Substitutions in a minibinder against an Arcobacteraceae PepSY-like domain

A phenylalanine set among valines on a β-strand was the most distinctive residue of the site on the target, a beta-lactamase-inhibitor-like PepSY-like domain-containing protein from Arcobacteraceae. None of the binders described here was made or assayed, so all structures and binding effects are predictions.

Target sequence: MKKQILSATILALILLGCSDPKAATKENFEPVINKYLSENKDIFSCSYLGNNFPFVDNTGLRKKHLQKYVDLGLITEETEVKMHKGAFMGQDIKVEINTYDLTELGKEHYKNEQFCFGEPKVKQIIGFTEPVDFVGQKVTEVDYELKLENLPNWYKIDTTKNKKIVLKLSDDGWVILK

Starting 67-residue minibinder: VTLQLTLATLQKAMSKPLEKKKLILRTALIAAGLEDINSMLGGDDADDDEVMRRMRRLMRRIRRMMQ

The predicted pose of the binder on its target:
């Protein structure tokens, strides 16, 4: 109780709770990962689609990825199912043809063939491996959940993604293994 | 980090528990520039035999690079 009367600087350090920067703890790992995320925002905030709109997908390979942007109201999806004779054996096959186009909202946000939203942050650290020696340095793999923050009000889809990252122990604490 | 030290570390890891094998393998791949550090490994359900096979493959590749 009496130690709660510490100076604002000492109290701030105690509230941050980092007494040993070399300890393998979630408290030590989270700031390191957040710094990495902040320095690499585009990698985590952007989805590069690599196409102009409108475009036609007759393979179905893009459907799962694009569904998020249909659900967000950024693109439309028009689906047509056609029956064709297959070149192999002449069997009737179904061909699903999806045509995608930008909505007005999509046009406001689609630049450089990509959508970019939010800022990446650690949601929580799930766990980490017991550190091991690798060529004279301690390394650990940290499992964490990433979320995007500062999203537009209309962005109603959960952005949580599971990620792994390897950290190494340096003289001043943990850093990203480059 | 020299290729010789990495090769020795991979060889020693062959006898370690699976989780440590996976970490050593991923670290060696990153250090060699063969795997992006922000790569998602969430689908890595590889068993011990698969991880050892990948480690042996990496060791063969490193040995070729040293020639």
């Amino acid at each position: 109780m009496k130690k709660q009367i510490l100076s604002a600087t000492i109290l701030a350090l105690i509230l941050l709770g980092c007494s040993d920067p070399k300890a393998a703890t979630k408290e030590n790992f989270e700031p390191v990962i957040n710094k990495y995320l902040s320095e690499n925002k585009d990698i985590f905030s952007c989805s590069y689609l690599g196409n102009n709109f409108p475009f036609v997908d007759n393979t179905g390979l893009r459907k799962k990825h694009l569904q998020k942007y249909v659900d967000l109201g950024l693109i439309t999806e028009e689906t047509e199912v056609k029956m064709h004779k297959g070149a192999f054996m002449g069997q009737d096959i179904k061909v699903e043809i999806n045509t995608y186009d930008l909505t007005e909202l999509g046009k406001e946000h689609y630049k450089n063939e990509q959508f970019c939203f939010g800022e990446p942050k650690v949601k929580q650290i799930i766990g980490f491996t017991e550190p091991v020696d690798f060529v004279g340095q301690k390394v650990t793999e940290v499992d964490y959940e990433l979320k995007l923050e500062n999203l537009p009000n209309w962005y109603k889809i959960d952005t949580t993604k599971n990620k792994k990252i390897v950290l190494k122990l340096s003289d001043d604490g943990w850093v990203i293994l480059k | 980090v020299t290729l010789q030290l990495t090769l020795a570390t991979l060889q020693k890891a062959m006898s370690k528990p699976l989780e440590k094998k996976k970490l050593i393998l991923r670290t060696a791949l990153i250090a060699a520039g063969l795997e992006d550090i922000n790569s998602m490994l969430g689908g890595d359900d590889a068993d011990d035999d698969e991880v050892m096979r990948r480690m042996r493959r990496l060791m063969r590749r490193i040995r070729r690079m040293m020639q």

In the starting model, the binder's second helix lay against target V132, F134, V139, V166 and L177, and binder R26 formed a salt bridge with target E141. Each candidate carried substitutions in the binder and was compared with the parent sequence, meaning the best design up to that point.

(1) T27V with A28V was predicted to impair binding. Both second-helix positions had touched target F134, and T27 also met target V139 and L177. The candidate could not be placed reliably on the target. Valine is close to threonine in size but larger than alanine, so crowding at position 28 was one possible cause.

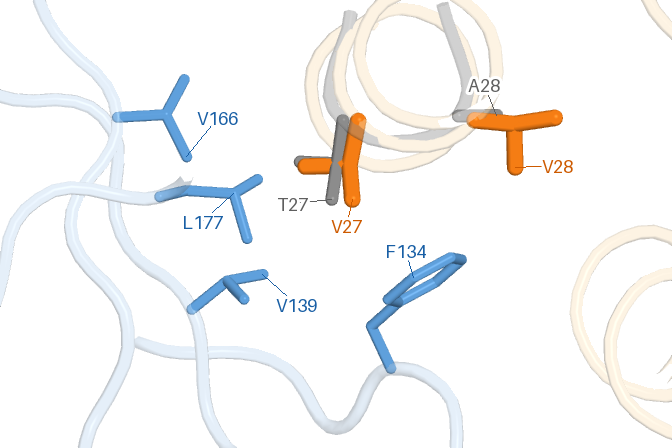
T27V and A28V near target F134, V139 and L177, with old side chains in gray, new ones in orange and target residues in blue. Dashes in these pictures mark polar contacts in a single prediction; the discussion ignores those that don't recur across predictions.

(2) T27P with I37A came out behind in the prediction. Binder T27 had occupied the hydrophobic patch, and loop residue I37 had rested on target Y36. No dependable complex emerged, perhaps because proline, which lacks a backbone NH, disturbed the second helix.

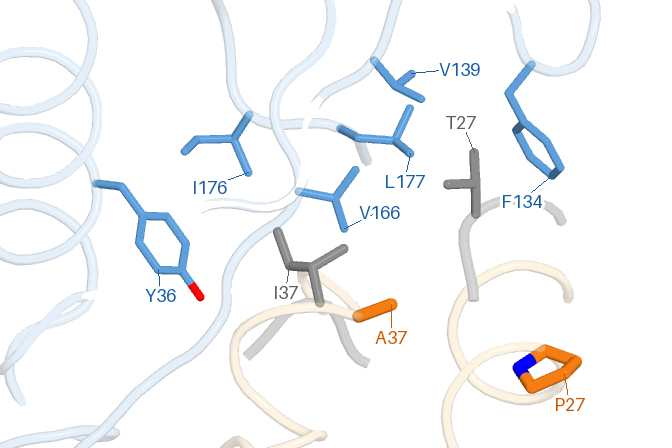
I37A and T27P with target Y36, F134, V139 and L177.

(3) With I37S and L41A, predicted binding was far stronger. Position 37 left target Y36, paired backbone to backbone with target V166, and hydrogen-bonded to the main chain of V166 and L177. Binder L41 had lacked a steady contact, whereas A41 paired with the backbone of target N162 and touched K163. Binder N38 gained contacts with target Y36 and I165 and a hydrogen bond to Y144, while binder L23 and I24 lost some packing. Smaller side chains probably let this segment settle along the target's strand, though their separate contributions were unresolved. This candidate became the parent sequence.

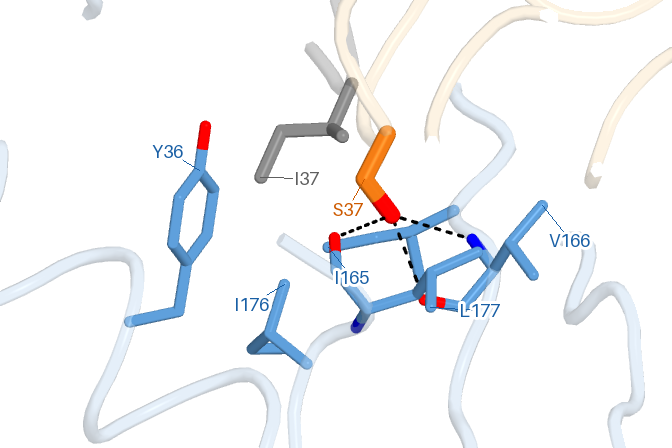
I37S with target Y36, V166 and L177.

(4) T27W with N38M was predicted to diminish binding sharply. No bound arrangement was modelled with confidence. Tryptophan may have been too large for the space among target F134, V139 and L177, and methionine lacked the amide suited to binder N38's hydrogen bond with target Y144.

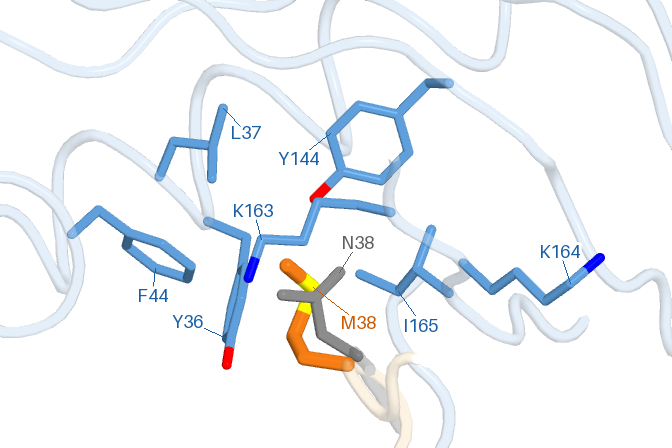
N38M with target Y36, Y144 and I165.

(5) V1N with R26V came out far behind in the prediction. The binder's terminal V1 had touched target V135, while R26 had paired with target E141 and lain on V166, close to the like-charged K164. The candidate's placement was uncertain, and loss of the salt bridge was a plausible cause.

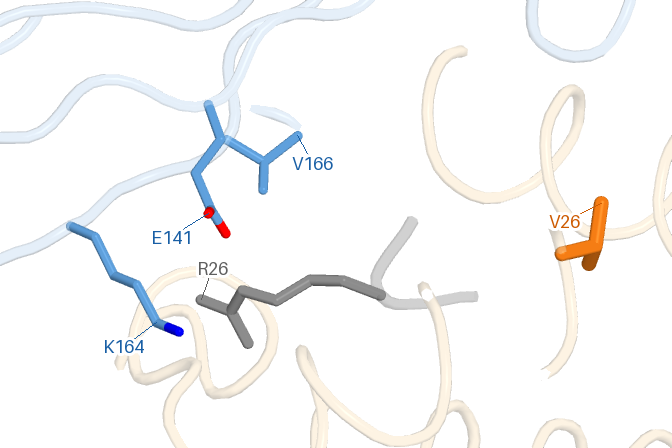
R26V, laid onto the parent's pose, with target E141, K164 and V166.

(6) For R26V with T27V, predicted binding was much weaker. Again the model gave no trustworthy complex. The valines removed the charge facing target E141 and a hydroxyl beside target F134, V139 and L177. Each had appeared in an earlier unfavorable pair, so either could have been responsible.

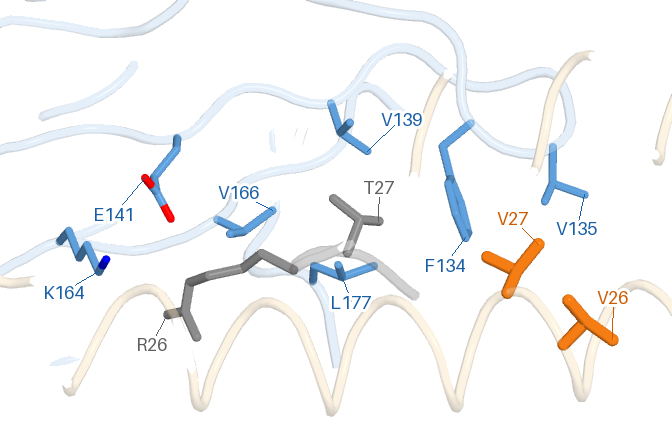
T27V and R26V, laid onto the parent's pose, with target F134, V139 and E141.

(7) R26N with S39W was predicted to impair binding severely. The binder had no well-defined position on the target. Short, neutral asparagine could not replace arginine's salt bridge to target E141, and tryptophan may have crowded the strand where binder S39 had paired with target K164.

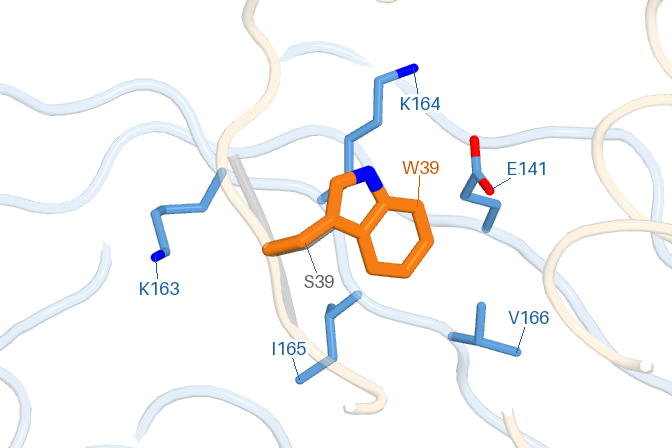
S39W with target E141, K164 and V166.

(8) K20E with S37A left predicted binding about the same, and the parent sequence was retained. Helix position 20 touched target V132 with either charge. Binder A37 kept the backbone pairing with target V166 but lost serine's additional hydrogen bonds, suggesting that small size mattered more than the hydroxyl.

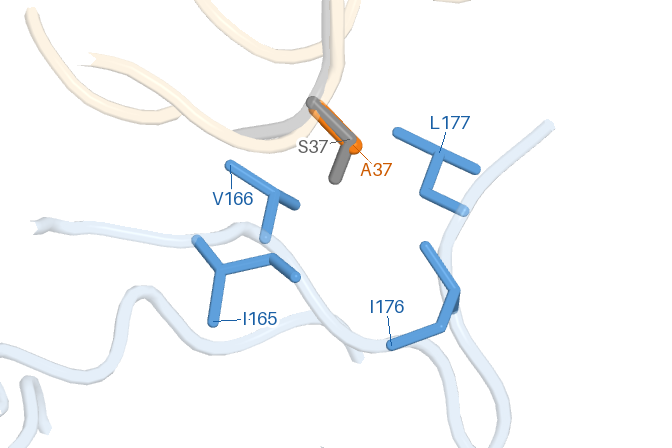
S37A with target I165, V166 and L177.

(9) I24V with A31L came out about level in the prediction and was not carried forward. Both second-helix positions stayed against target F134, and L31 also reached target L177. This edge of the patch seemed to tolerate aliphatic side chains of different sizes.

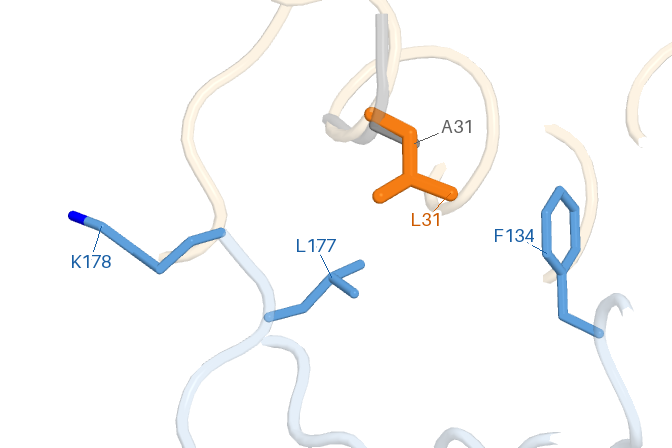
A31L with target F134, L177 and K178.

(10) L23R with M40E was predicted to diminish binding greatly. Helix residue L23 had nestled against target V132, V139 and T140, whereas strand residue M40 only grazed target N162, K163 and K164. No reliable complex was obtained. Putting a charge into the hydrophobic patch seemed the likelier cause, although it was not examined alone.

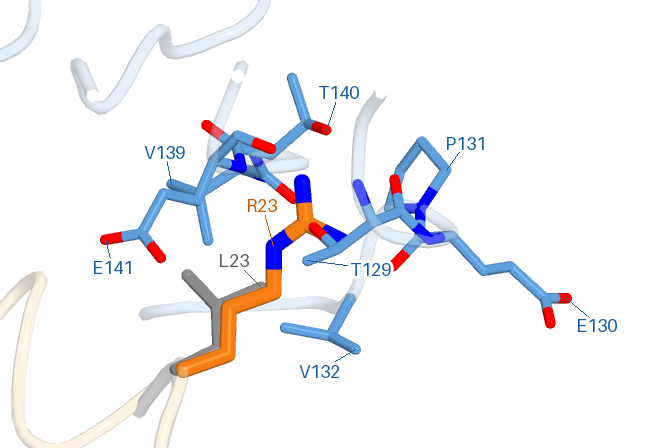
L23R, laid onto the parent's pose, with target V132, V139 and T140.

(11) With V1Y and T27F, predicted binding was weaker. Binder Y1 lost the contact with target V135. F27 kept target F134 and V139 and added V132, T140 and V166, but left L177. Binder L23 meanwhile traded target V132, V139 and T140 for T129, suggesting that the ring had displaced it from the patch.

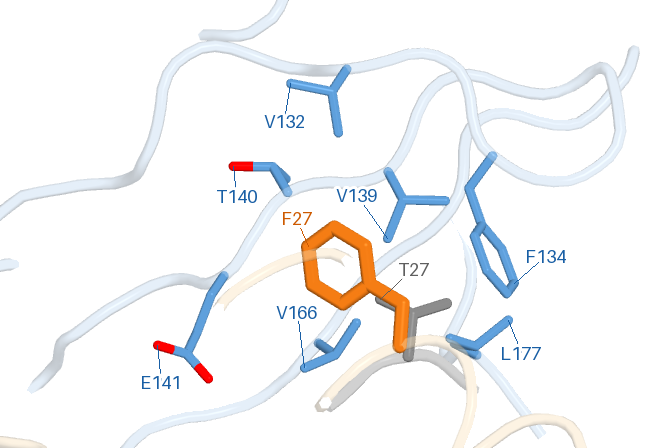
T27F with target V132, F134, V139, T140 and V166.

(12) L5Q with M40D was predicted to improve binding. In the first helix, Q5 touched target V135 as leucine had. Where binder M40 had made only glancing contact, D40 formed a salt bridge with target K163. That charge pair probably helped secure the strand, though a contribution from Q5 could not be excluded. Both substitutions entered the parent sequence.

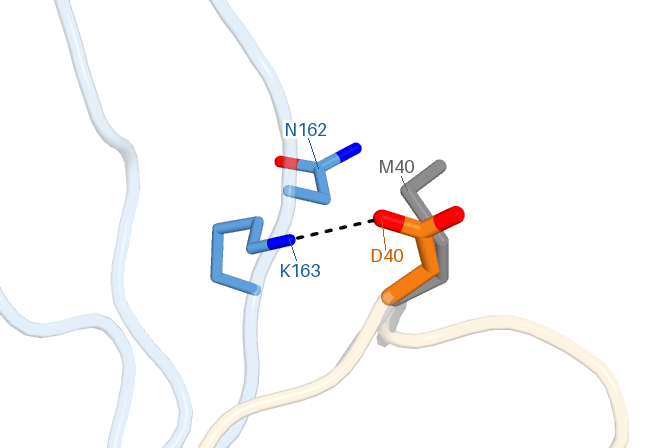
M40D with target N162 and K163.

(13) K20E with I24V made little difference to predicted binding, and neither was kept. Binder E20 still met target V132, and V24 still met target F134, consistent with the tolerance seen at these positions before.

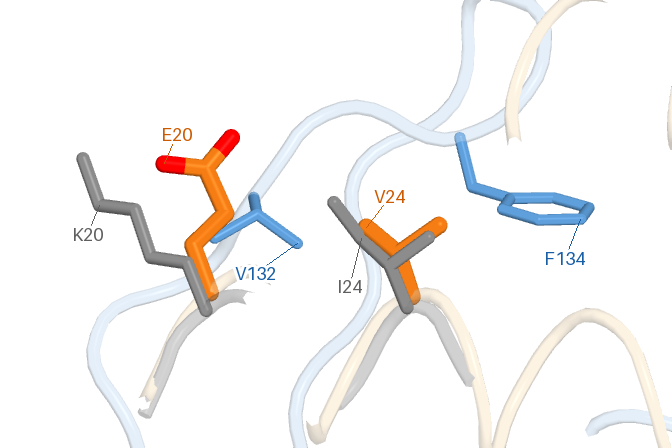
I24V and K20E with target V132 and F134.

(14) For I30V with S37A, predicted binding was essentially unchanged, so the parent sequence stood. The shorter helix residue V30 retained target L177 but no longer reached V166. Binder A37 lost the hydrogen bond to target L177 while preserving the backbone pairing with V166. Both lost contacts appeared dispensable.

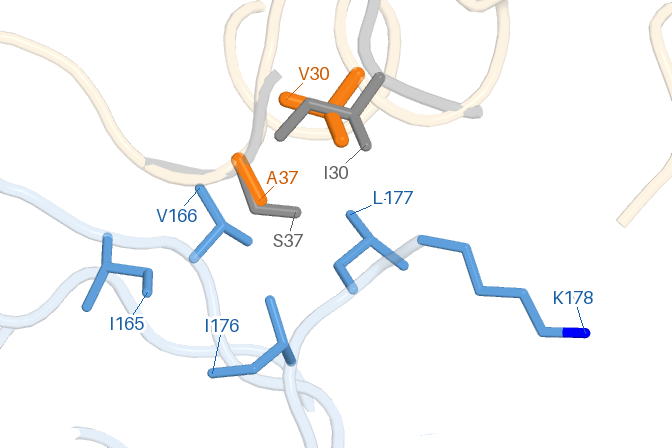
S37A and I30V with target V166 and L177.

(15) L23F with S39Y came out far behind in the prediction. Binder F23 kept leucine's contacts and added target V166. Y39 stayed paired with target K164, and also leaned on and hydrogen-bonded to target E141. However, binder R26 lost both its salt bridge to E141 and its contact with V166, and binder K20 left target V132. The aromatic rings may have crowded out a more valuable interaction than those they added.

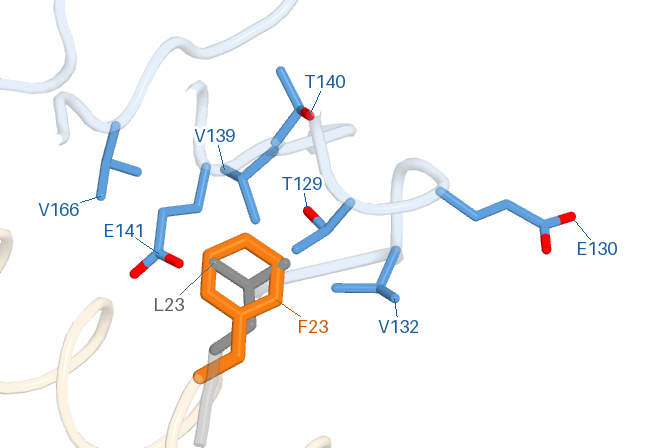
L23F with target V132, V139, E141 and V166.

(16) T9L with S37M was predicted to impair binding substantially. First-helix position 9 remained on target F134. Binder M37 kept the pairing with target V166 and exchanged the hydrogen bond to L177 for contacts with I165 and I176. Alanine had lost that bond without evident cost, so the contacts did not explain the decline. Bulk at position 37 was a possible cause, consistent with the earlier gain when isoleucine was replaced.

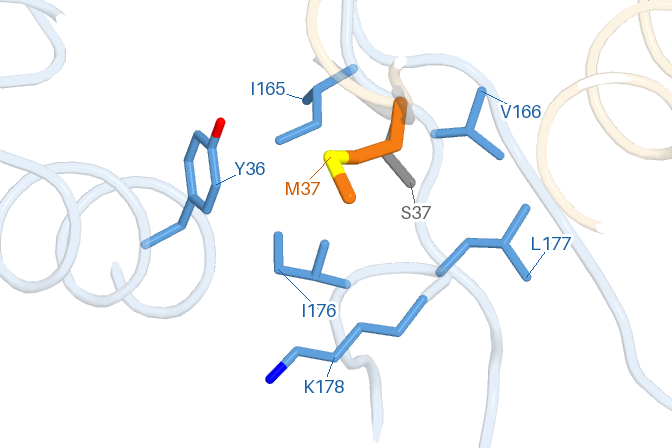
S37M with target I165, V166, I176 and L177.

The best design was candidate 12, which carried L5Q, I37S, M40D and L41A. Its interface was modelled with confidence, and its predicted binding was far stronger than that of the starting design.

Final sequence: VTLQQTLATLQKAMSKPLEKKKLILRTALIAAGLEDSNSDAGGDDADDDEVMRRMRRLMRRIRRMMQ

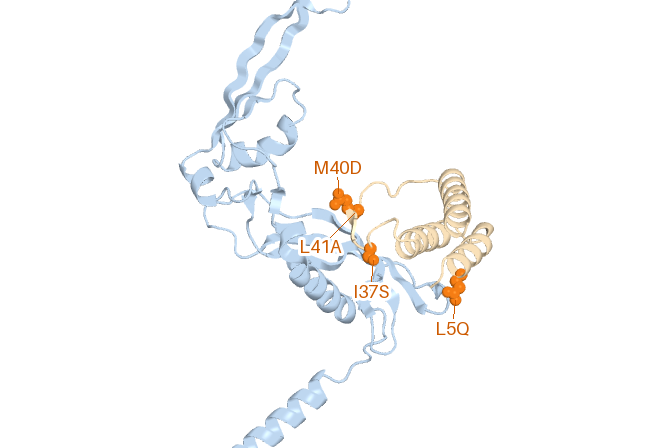
The whole final complex, with the target in pale blue, the binder in pale orange and side chains that differ from the start as orange spheres.

Overall, the predictions favored a helix covering the hydrophobic patch around target F134, with leucine at binder position 23, compact threonine and alanine at 27 and 28, aliphatic residues at 24, 30 and 31, and arginine at 26 to pair with target E141. They also favored a short strand running along target N162 to V166. That segment did best with serine or alanine at 37, asparagine at 38 facing target Y144, serine at 39, aspartate at 40 facing target K163, and alanine at 41. As judged from paired substitutions, the changes to avoid were loss of R26, a charge or aromatic ring at 23, replacement of T27 by valine, proline or an aromatic residue, and bulky side chains at 37 to 39.